# A minibinder for a Desulfosarcina response regulator

A tryptophan sat in the middle of the binding site on this target, a response regulator from Desulfosarcina. Every structure described here was a computer prediction, and every effect was judged from the modelled interface rather than measured.

Target sequence: MKNKVTLKGKTILAVDDEPDILESIQDVLEGCHVDTAQDYGSAMELLDAKPYDLAVLDIMGVQGYDLLKTAKAKNIRTVMLTSHALSPDNFAKSMDGGADAYLPKNKLAELNVFLEDVLNDDRQKPGVLGMWFDRVKGYYEKKFGPGWLDEYKGSWH

Starting minibinder, 89 residues: PSKRELRKEIFDYISLELLKLFDEAVAKGDDQTADAFISAFFEIMIEAVYNPEEMERHLMKNAEKITDPEIKEKLERLIEELRELKKLL

Predicted complex (target, then binder):
Amino acid sequence: MKNKVTLKGKTILAVDDEPDILESIQDVLEGCHVDTAQDYGSAMELLDAKPYDLAVLDIMGVQGYDLLKTAKAKNIRTVMLTSHALSPDNFAKSMDGGADAYLPKNKLAELNVFLEDVLNDDRQKPGVLGMWFDRVKGYYEKKFGPGWLDEYKGSWH
Amino acid sequence: PSKRELRKEIFDYISLELLKLFDEAVAKGDDQTADAFISAFFEIMIEAVYNPEEMERHLMKNAEKITDPEIKEKLERLIEELRELKKLL
């Protein structure tokens, strides 16, 4: 029987500019210490003030890539929230930033399960997501050069 | 294994098999087919994470974009494998 790390007592930062999303996150993560922020500035103040075990970041609306980079620099495991409005360039930026998982906002009821998976997926192997990103990055760098991500903003459609 | 664990295992398997087909398209210099697999992966990551019904739908949609008959046949076999794996859920 595996020893499973649970979310109980974990300190989690949730960042989204939609109050209903933050409320849903708090409801799903009962038993955790959840801090919320609705914008980049507030999120950065929290990241500077205290350590977090996990972060849940909106990919679109709160400079999610910059927050992701900060969280990764602090070794905070991160789940990005996605929606149908997400463009390929925004998705590629979050993958380049090293997010640990992605969860569609219409599946927030499963957030606790996704976060437990992130905590318990302590493998040394790159995950499926990382393997895919390395291949796609290599393919586009070969075709378009090492600056391809900045040059193709909004062009993957 | 739990139903959730099985969904995760199915997702990982299908995603890795898609990566092999992407690598084949790249090796053949078939940019249209390679782009179709990138689109399929992106759609799965955005809309179909651990959802095998949505995953199948996106695979079938992108299979229509593939003109290389050998790679298309391999993808169609993978879709059939997904259908069989879904019976375990």

That tryptophan, W132, met binder residues S15, L19 and F22 of helix 1 and F41 of helix 2. Helix 1 ran along target V128 to Y139, while helix 2 also reached target H84 to F91. Each step was compared with the parent sequence, the best design up to that point.

## Helix 1 and positions outside the interface

Step 1 combined D12E with A48G and was computed to be unfavorable. The longer acid still lay against target V128, and position 48 had no steady target contact in either form. Binder I46 gained target P104, while V49 lost target F114. Glycine may have loosened helix 2, but the replacements were not tested separately.

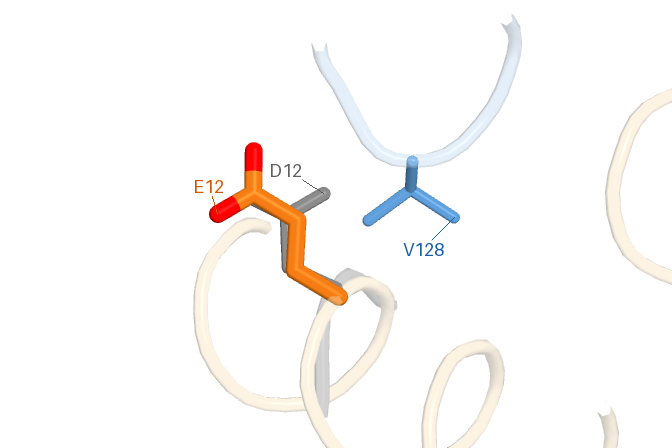
D12E beside target V128, with the old side chain gray, the new one orange and the target blue. Here and below, any dashes link polar atoms that lie close in one sampled model; the description keeps to bonds found in a majority of the models.

In step 2, L19A left predicted binding essentially unchanged. Alanine gave up target M131 but still touched W132 and R135, suggesting that leucine's extra reach was dispensable. As with every tie, the parent sequence was kept.

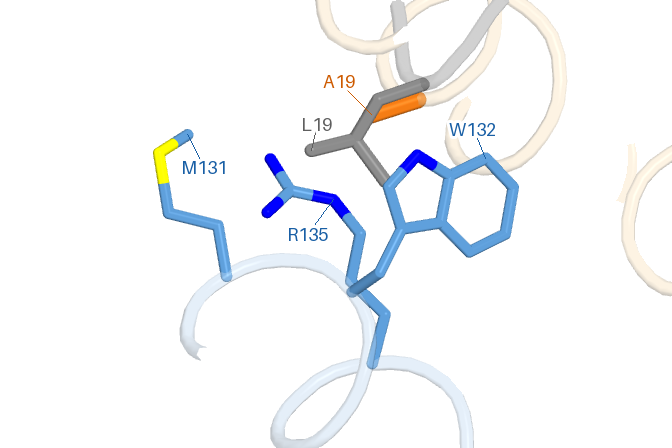
L19A with target M131, W132 and R135.

Step 3, K86M in binder helix 4, was predicted to be neutral. Neither lysine nor methionine made steady contact with the target.

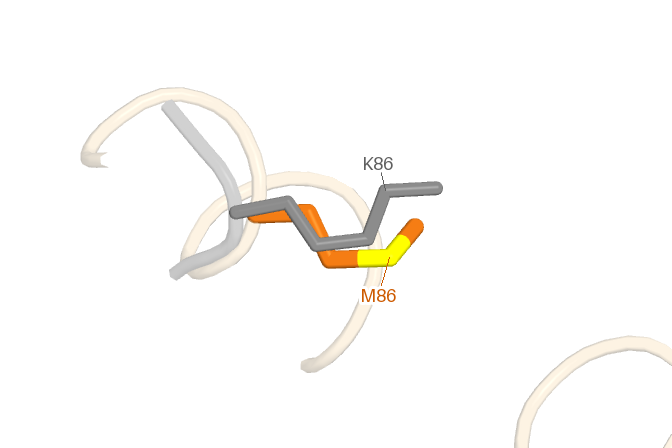
Binder K86M, with no target residue close enough to draw.

M60K, in step 4, was also computed to make little difference. This helix 3 position stayed out of the interface, with or without a charge.

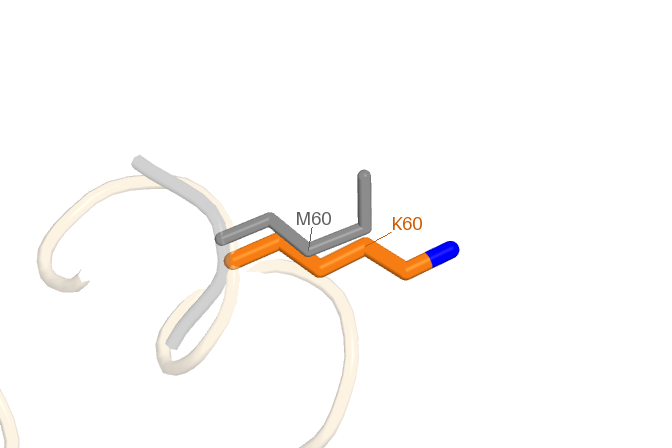
Binder M60K, with no target residue in range.

Step 5 paired L19A with F37L, and predicted binding was about the same. Alanine again lost target M131, and position 37 in helix 2 only grazed target W132 with either side chain. Binder I38 and Y50 lost target V136 and F114, respectively, at no evident net cost.

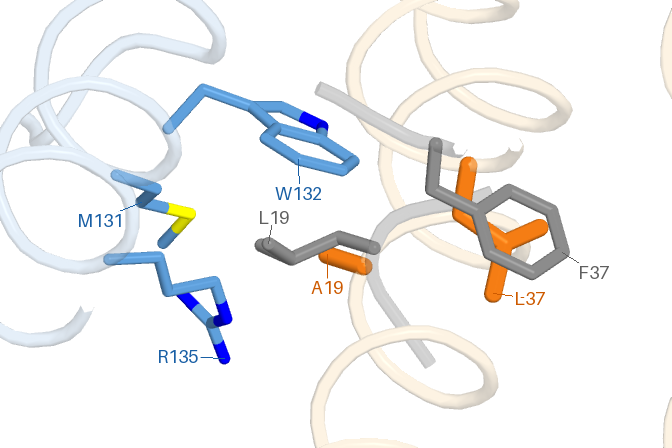
L19A and F37L near target M131, W132 and R135.

## Helix 2 at the target's H84 loop, and outlying helix 4

Step 6 introduced F42A and E47F, which together were predicted to boost binding. Both entered the parent sequence. Alanine at 42 kept target F91 but released P88, which binder I38 picked up. At 47, a hydrogen bond to target H84 gave way to packing against A85 and P104, small nonpolar residues that plausibly suited an aromatic ring. Binder F22 also gained target V136, and I46 gained target Y102. This step alone could not divide the credit.

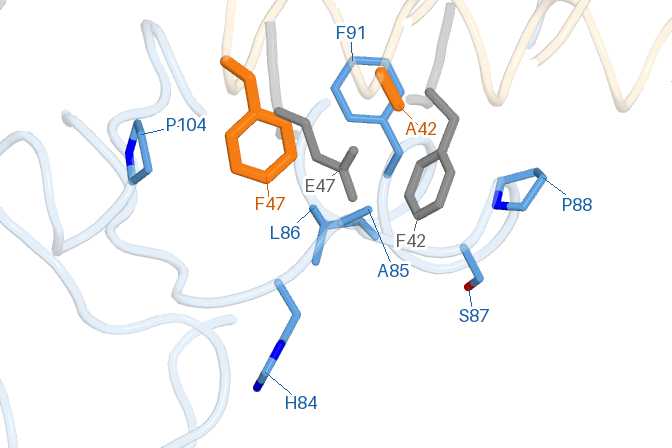
F42A and E47F against target H84 through P88, F91 and P104.

Step 7 retried K86M on the new parent sequence, where it was predicted to be deleterious. The position still had no steady target contact. Packing shifted elsewhere, with binder I38 leaving target P88 and V49 regaining target F114, but the contacts did not explain how a remote replacement mattered.

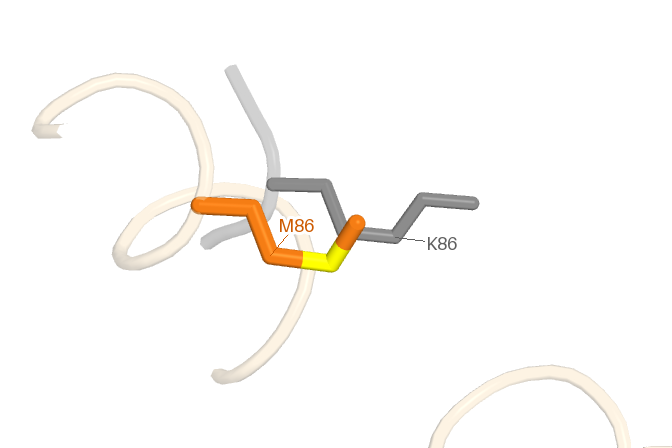
Binder K86M, with no target residue near enough to show.

Step 8 made the reversal F47E, and predicted binding was reduced. Where the ring had rested on target A85 and P104, glutamate only brushed A85 and K107. A new salt bridge from binder E5 to target K4 did not compensate. This isolated phenylalanine as the preferred of the two residues, probably for its nonpolar packing.

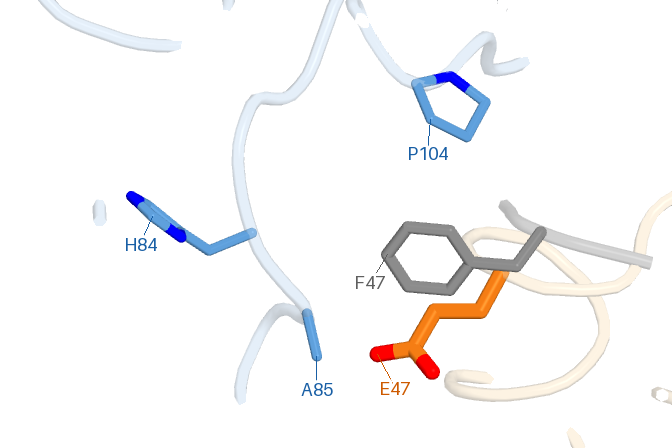
F47E beside target H84, A85 and P104.

## The nonpolar patch around target L86, F91 and Y102

L19S and I46R, in step 9, were predicted to diminish binding sharply. Serine retained target W132 and R135 and lost M131, much as alanine had. Arginine touched target A85 and L86 but lost isoleucine's contact with Y102. A charge on this nonpolar patch was a plausible cause, although serine, a poorer helix former than leucine, could also have contributed.

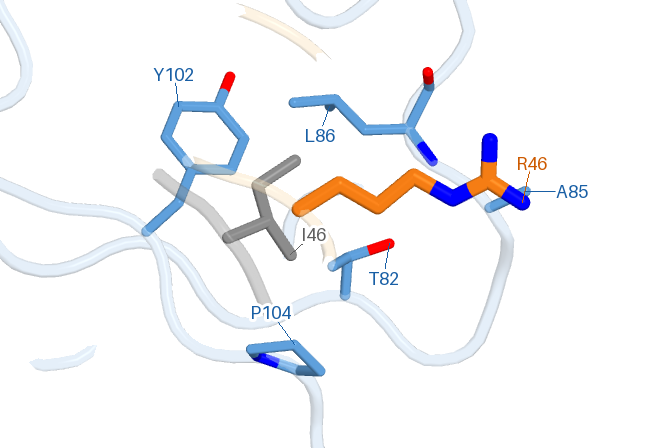
I46R among target T82, A85, L86, Y102 and P104.

Step 10 tried A42V with I46F, a pair computed to be unfavorable. Valine touched target F91, as alanine had. The ring at 46 kept target L86 and Y102 and added T82 and P104, while binder F47 lost P104 and formed a backbone hydrogen bond with target K107. The adjacent rings may have competed for the same surface.

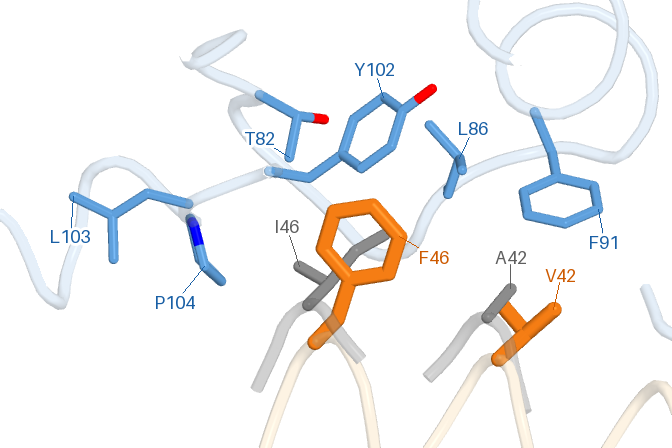
I46F and A42V with target T82, L86, F91 and Y102 through P104.

With L16E and A42M in step 11, predicted binding was reduced. Methionine reached target P88 as well as F91, but binder I38 lost P88 and I46 lost target Y102. In helix 1, glutamate kept target V128 and lost M131. Either the acid on a nonpolar surface or the rearranged helix 2 packing could have been responsible.

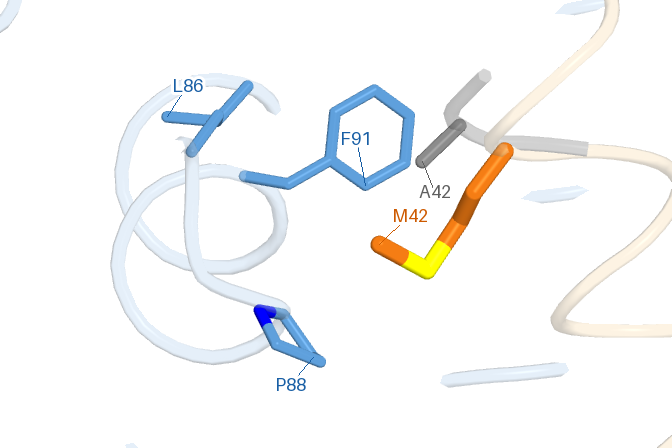
A42M facing target L86, P88 and F91.

## The edges of the interface

Step 12, the charge reversal R4E at the start of helix 1, was predicted to be deleterious. Arginine had lain against target V113 and formed a salt bridge with D117, whereas glutamate found no steady partner. Those interactions apparently outweighed any repulsion between the arginine and nearby target K4.

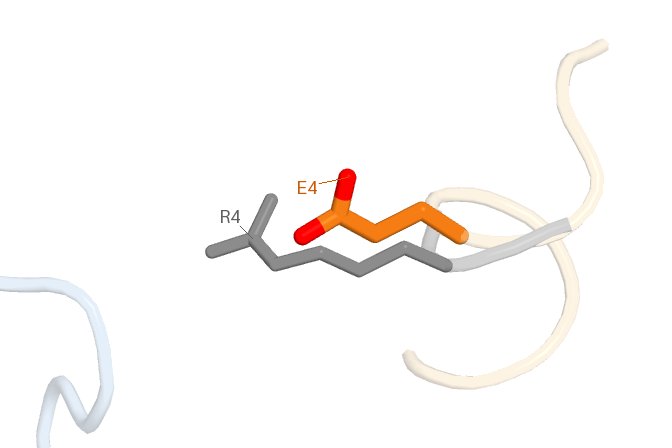
R4E, with the old binder laid onto the new pose and no target residue close enough to draw.

Step 13 brought V26L and F47L together and was computed to be unfavorable. Position 26 stayed on target Y139, although binder D31 lost its hydrogen bond to that tyrosine. Leucine at 47 held target A85 but not P104, which binder V49 now touched. The cost may have come from removing the ring, disturbing the Y139 contacts, or both.

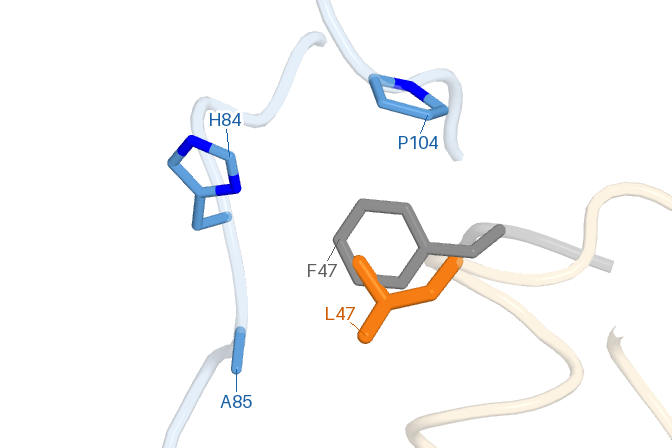
F47L next to target H84, A85 and P104.

## Target W132 and the neighboring nonpolar surface

In step 14, S15V with F22V was predicted to be strongly deleterious. Valine at 15 preserved the backbone hydrogen bond to target W132 and added packing on V128. Binder F22 had spanned target W132, R135, V136 and Y139, but valine reached only W132. Losing that broad aromatic cover seemed the likelier cause, though neither replacement was isolated and both put a β-branched residue into a helix.

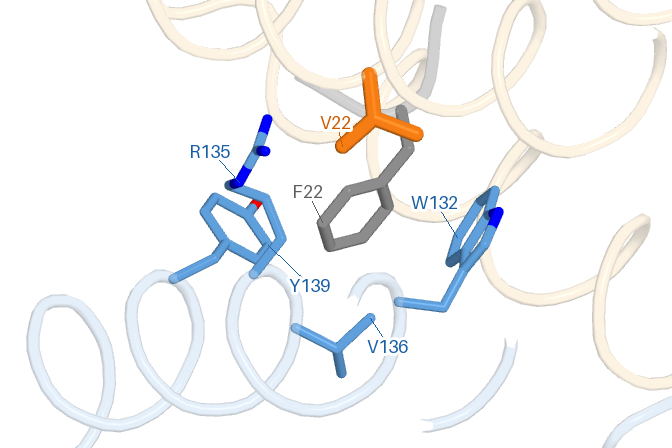
F22V with target W132, R135, V136 and Y139.

Step 15 combined L19A with A42L; predicted binding was improved, and both were carried forward. Alanine again shed target M131, while leucine at 42 added target P88 to F91. Binder F47 traded target P104 for H84, and V49 settled on target P104 and F114. The earlier neutrality of L19A pointed toward the leucine, perhaps as a better fit for the patch, but that comparison used a different parent sequence. Binder F22 lost target V136 here as in the unfavorable steps just before, so that loss alone was a poor guide.

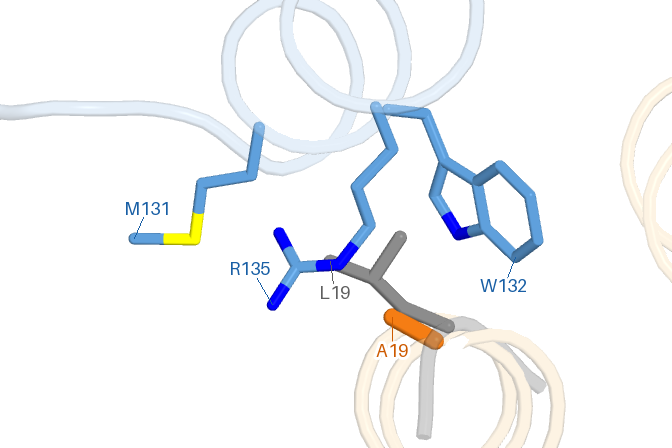
L19A alongside target M131, W132 and R135.

F37L alone, in step 16, was predicted to be beneficial and joined the parent sequence. Both side chains only skimmed target W132, so the contacts offered no explanation. The same replacement had brought no gain alongside L19A in step 5, suggesting that its value depended on the surrounding sequence.

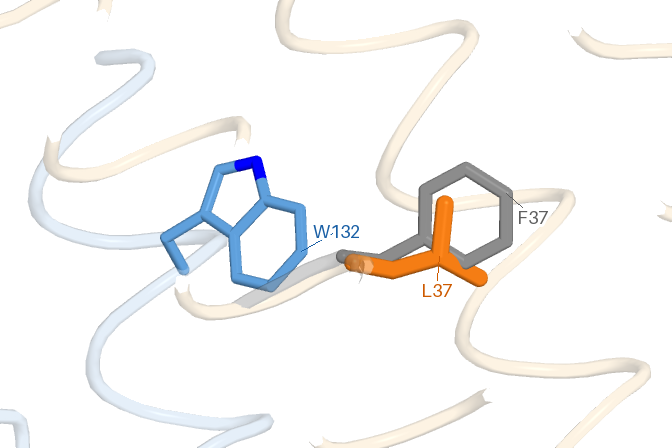
F37L near target W132.

Step 17, I46V, was predicted to be neutral, and isoleucine stayed. Valine kept target L86 while losing T82 and Y102, which suggested that a compact nonpolar contact with L86 was enough here.

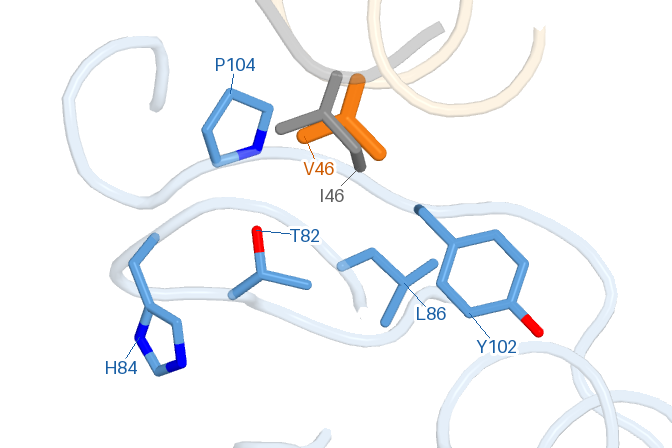
I46V with target T82, H84, L86, Y102 and P104.

## The whole interface

The best design was that of step 16, which differed from the start by L19A, F37L, F42L and E47F. It was computed to be far more favorable than the starting design, and its interface was predicted with confidence.

Final sequence: PSKRELRKEIFDYISLELAKLFDEAVAKGDDQTADALISAFLEIMIFAVYNPEEMERHLMKNAEKITDPEIKEKLERLIEELRELKKLL

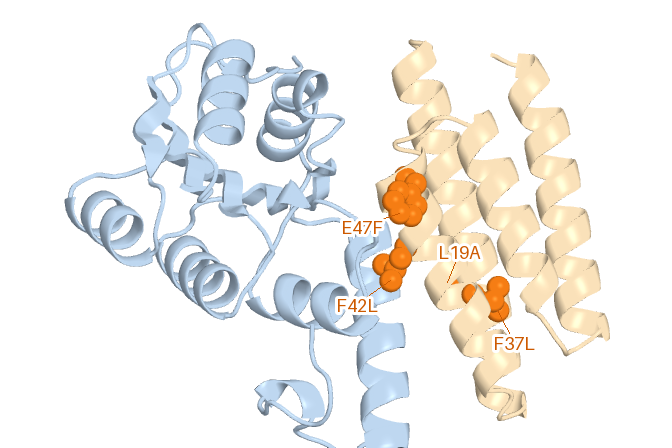
The final complex, with the target pale blue, the binder pale orange and side chains that differ from the start as orange spheres.

The predictions favored a nonpolar face across two binder helices, bordered by polar contacts. On helix 1, that meant an aromatic F22 over target W132, R135 and Y139, and a positive R4 beside target D117, while alanine sufficed at 19. On helix 2, they favored leucine at 42 against target L86, P88 and F91, isoleucine or valine at 46 on target L86, and phenylalanine at 47 by target H84 and A85. Leucine at 37 helped in the later sequence despite scant target contact.

Binder I38, F41 and M45 completed the nonpolar face, D23 paired with target R135, and D31 and D35 hydrogen bonded to target Y139, though none of these was varied. The predictions most clearly disfavored glutamate at binder positions 4 and 47. Paired replacements also argued, less directly, against shrinking F22, placing a charge at 16 or 46, crowding 46 with a ring, or putting glycine at 48.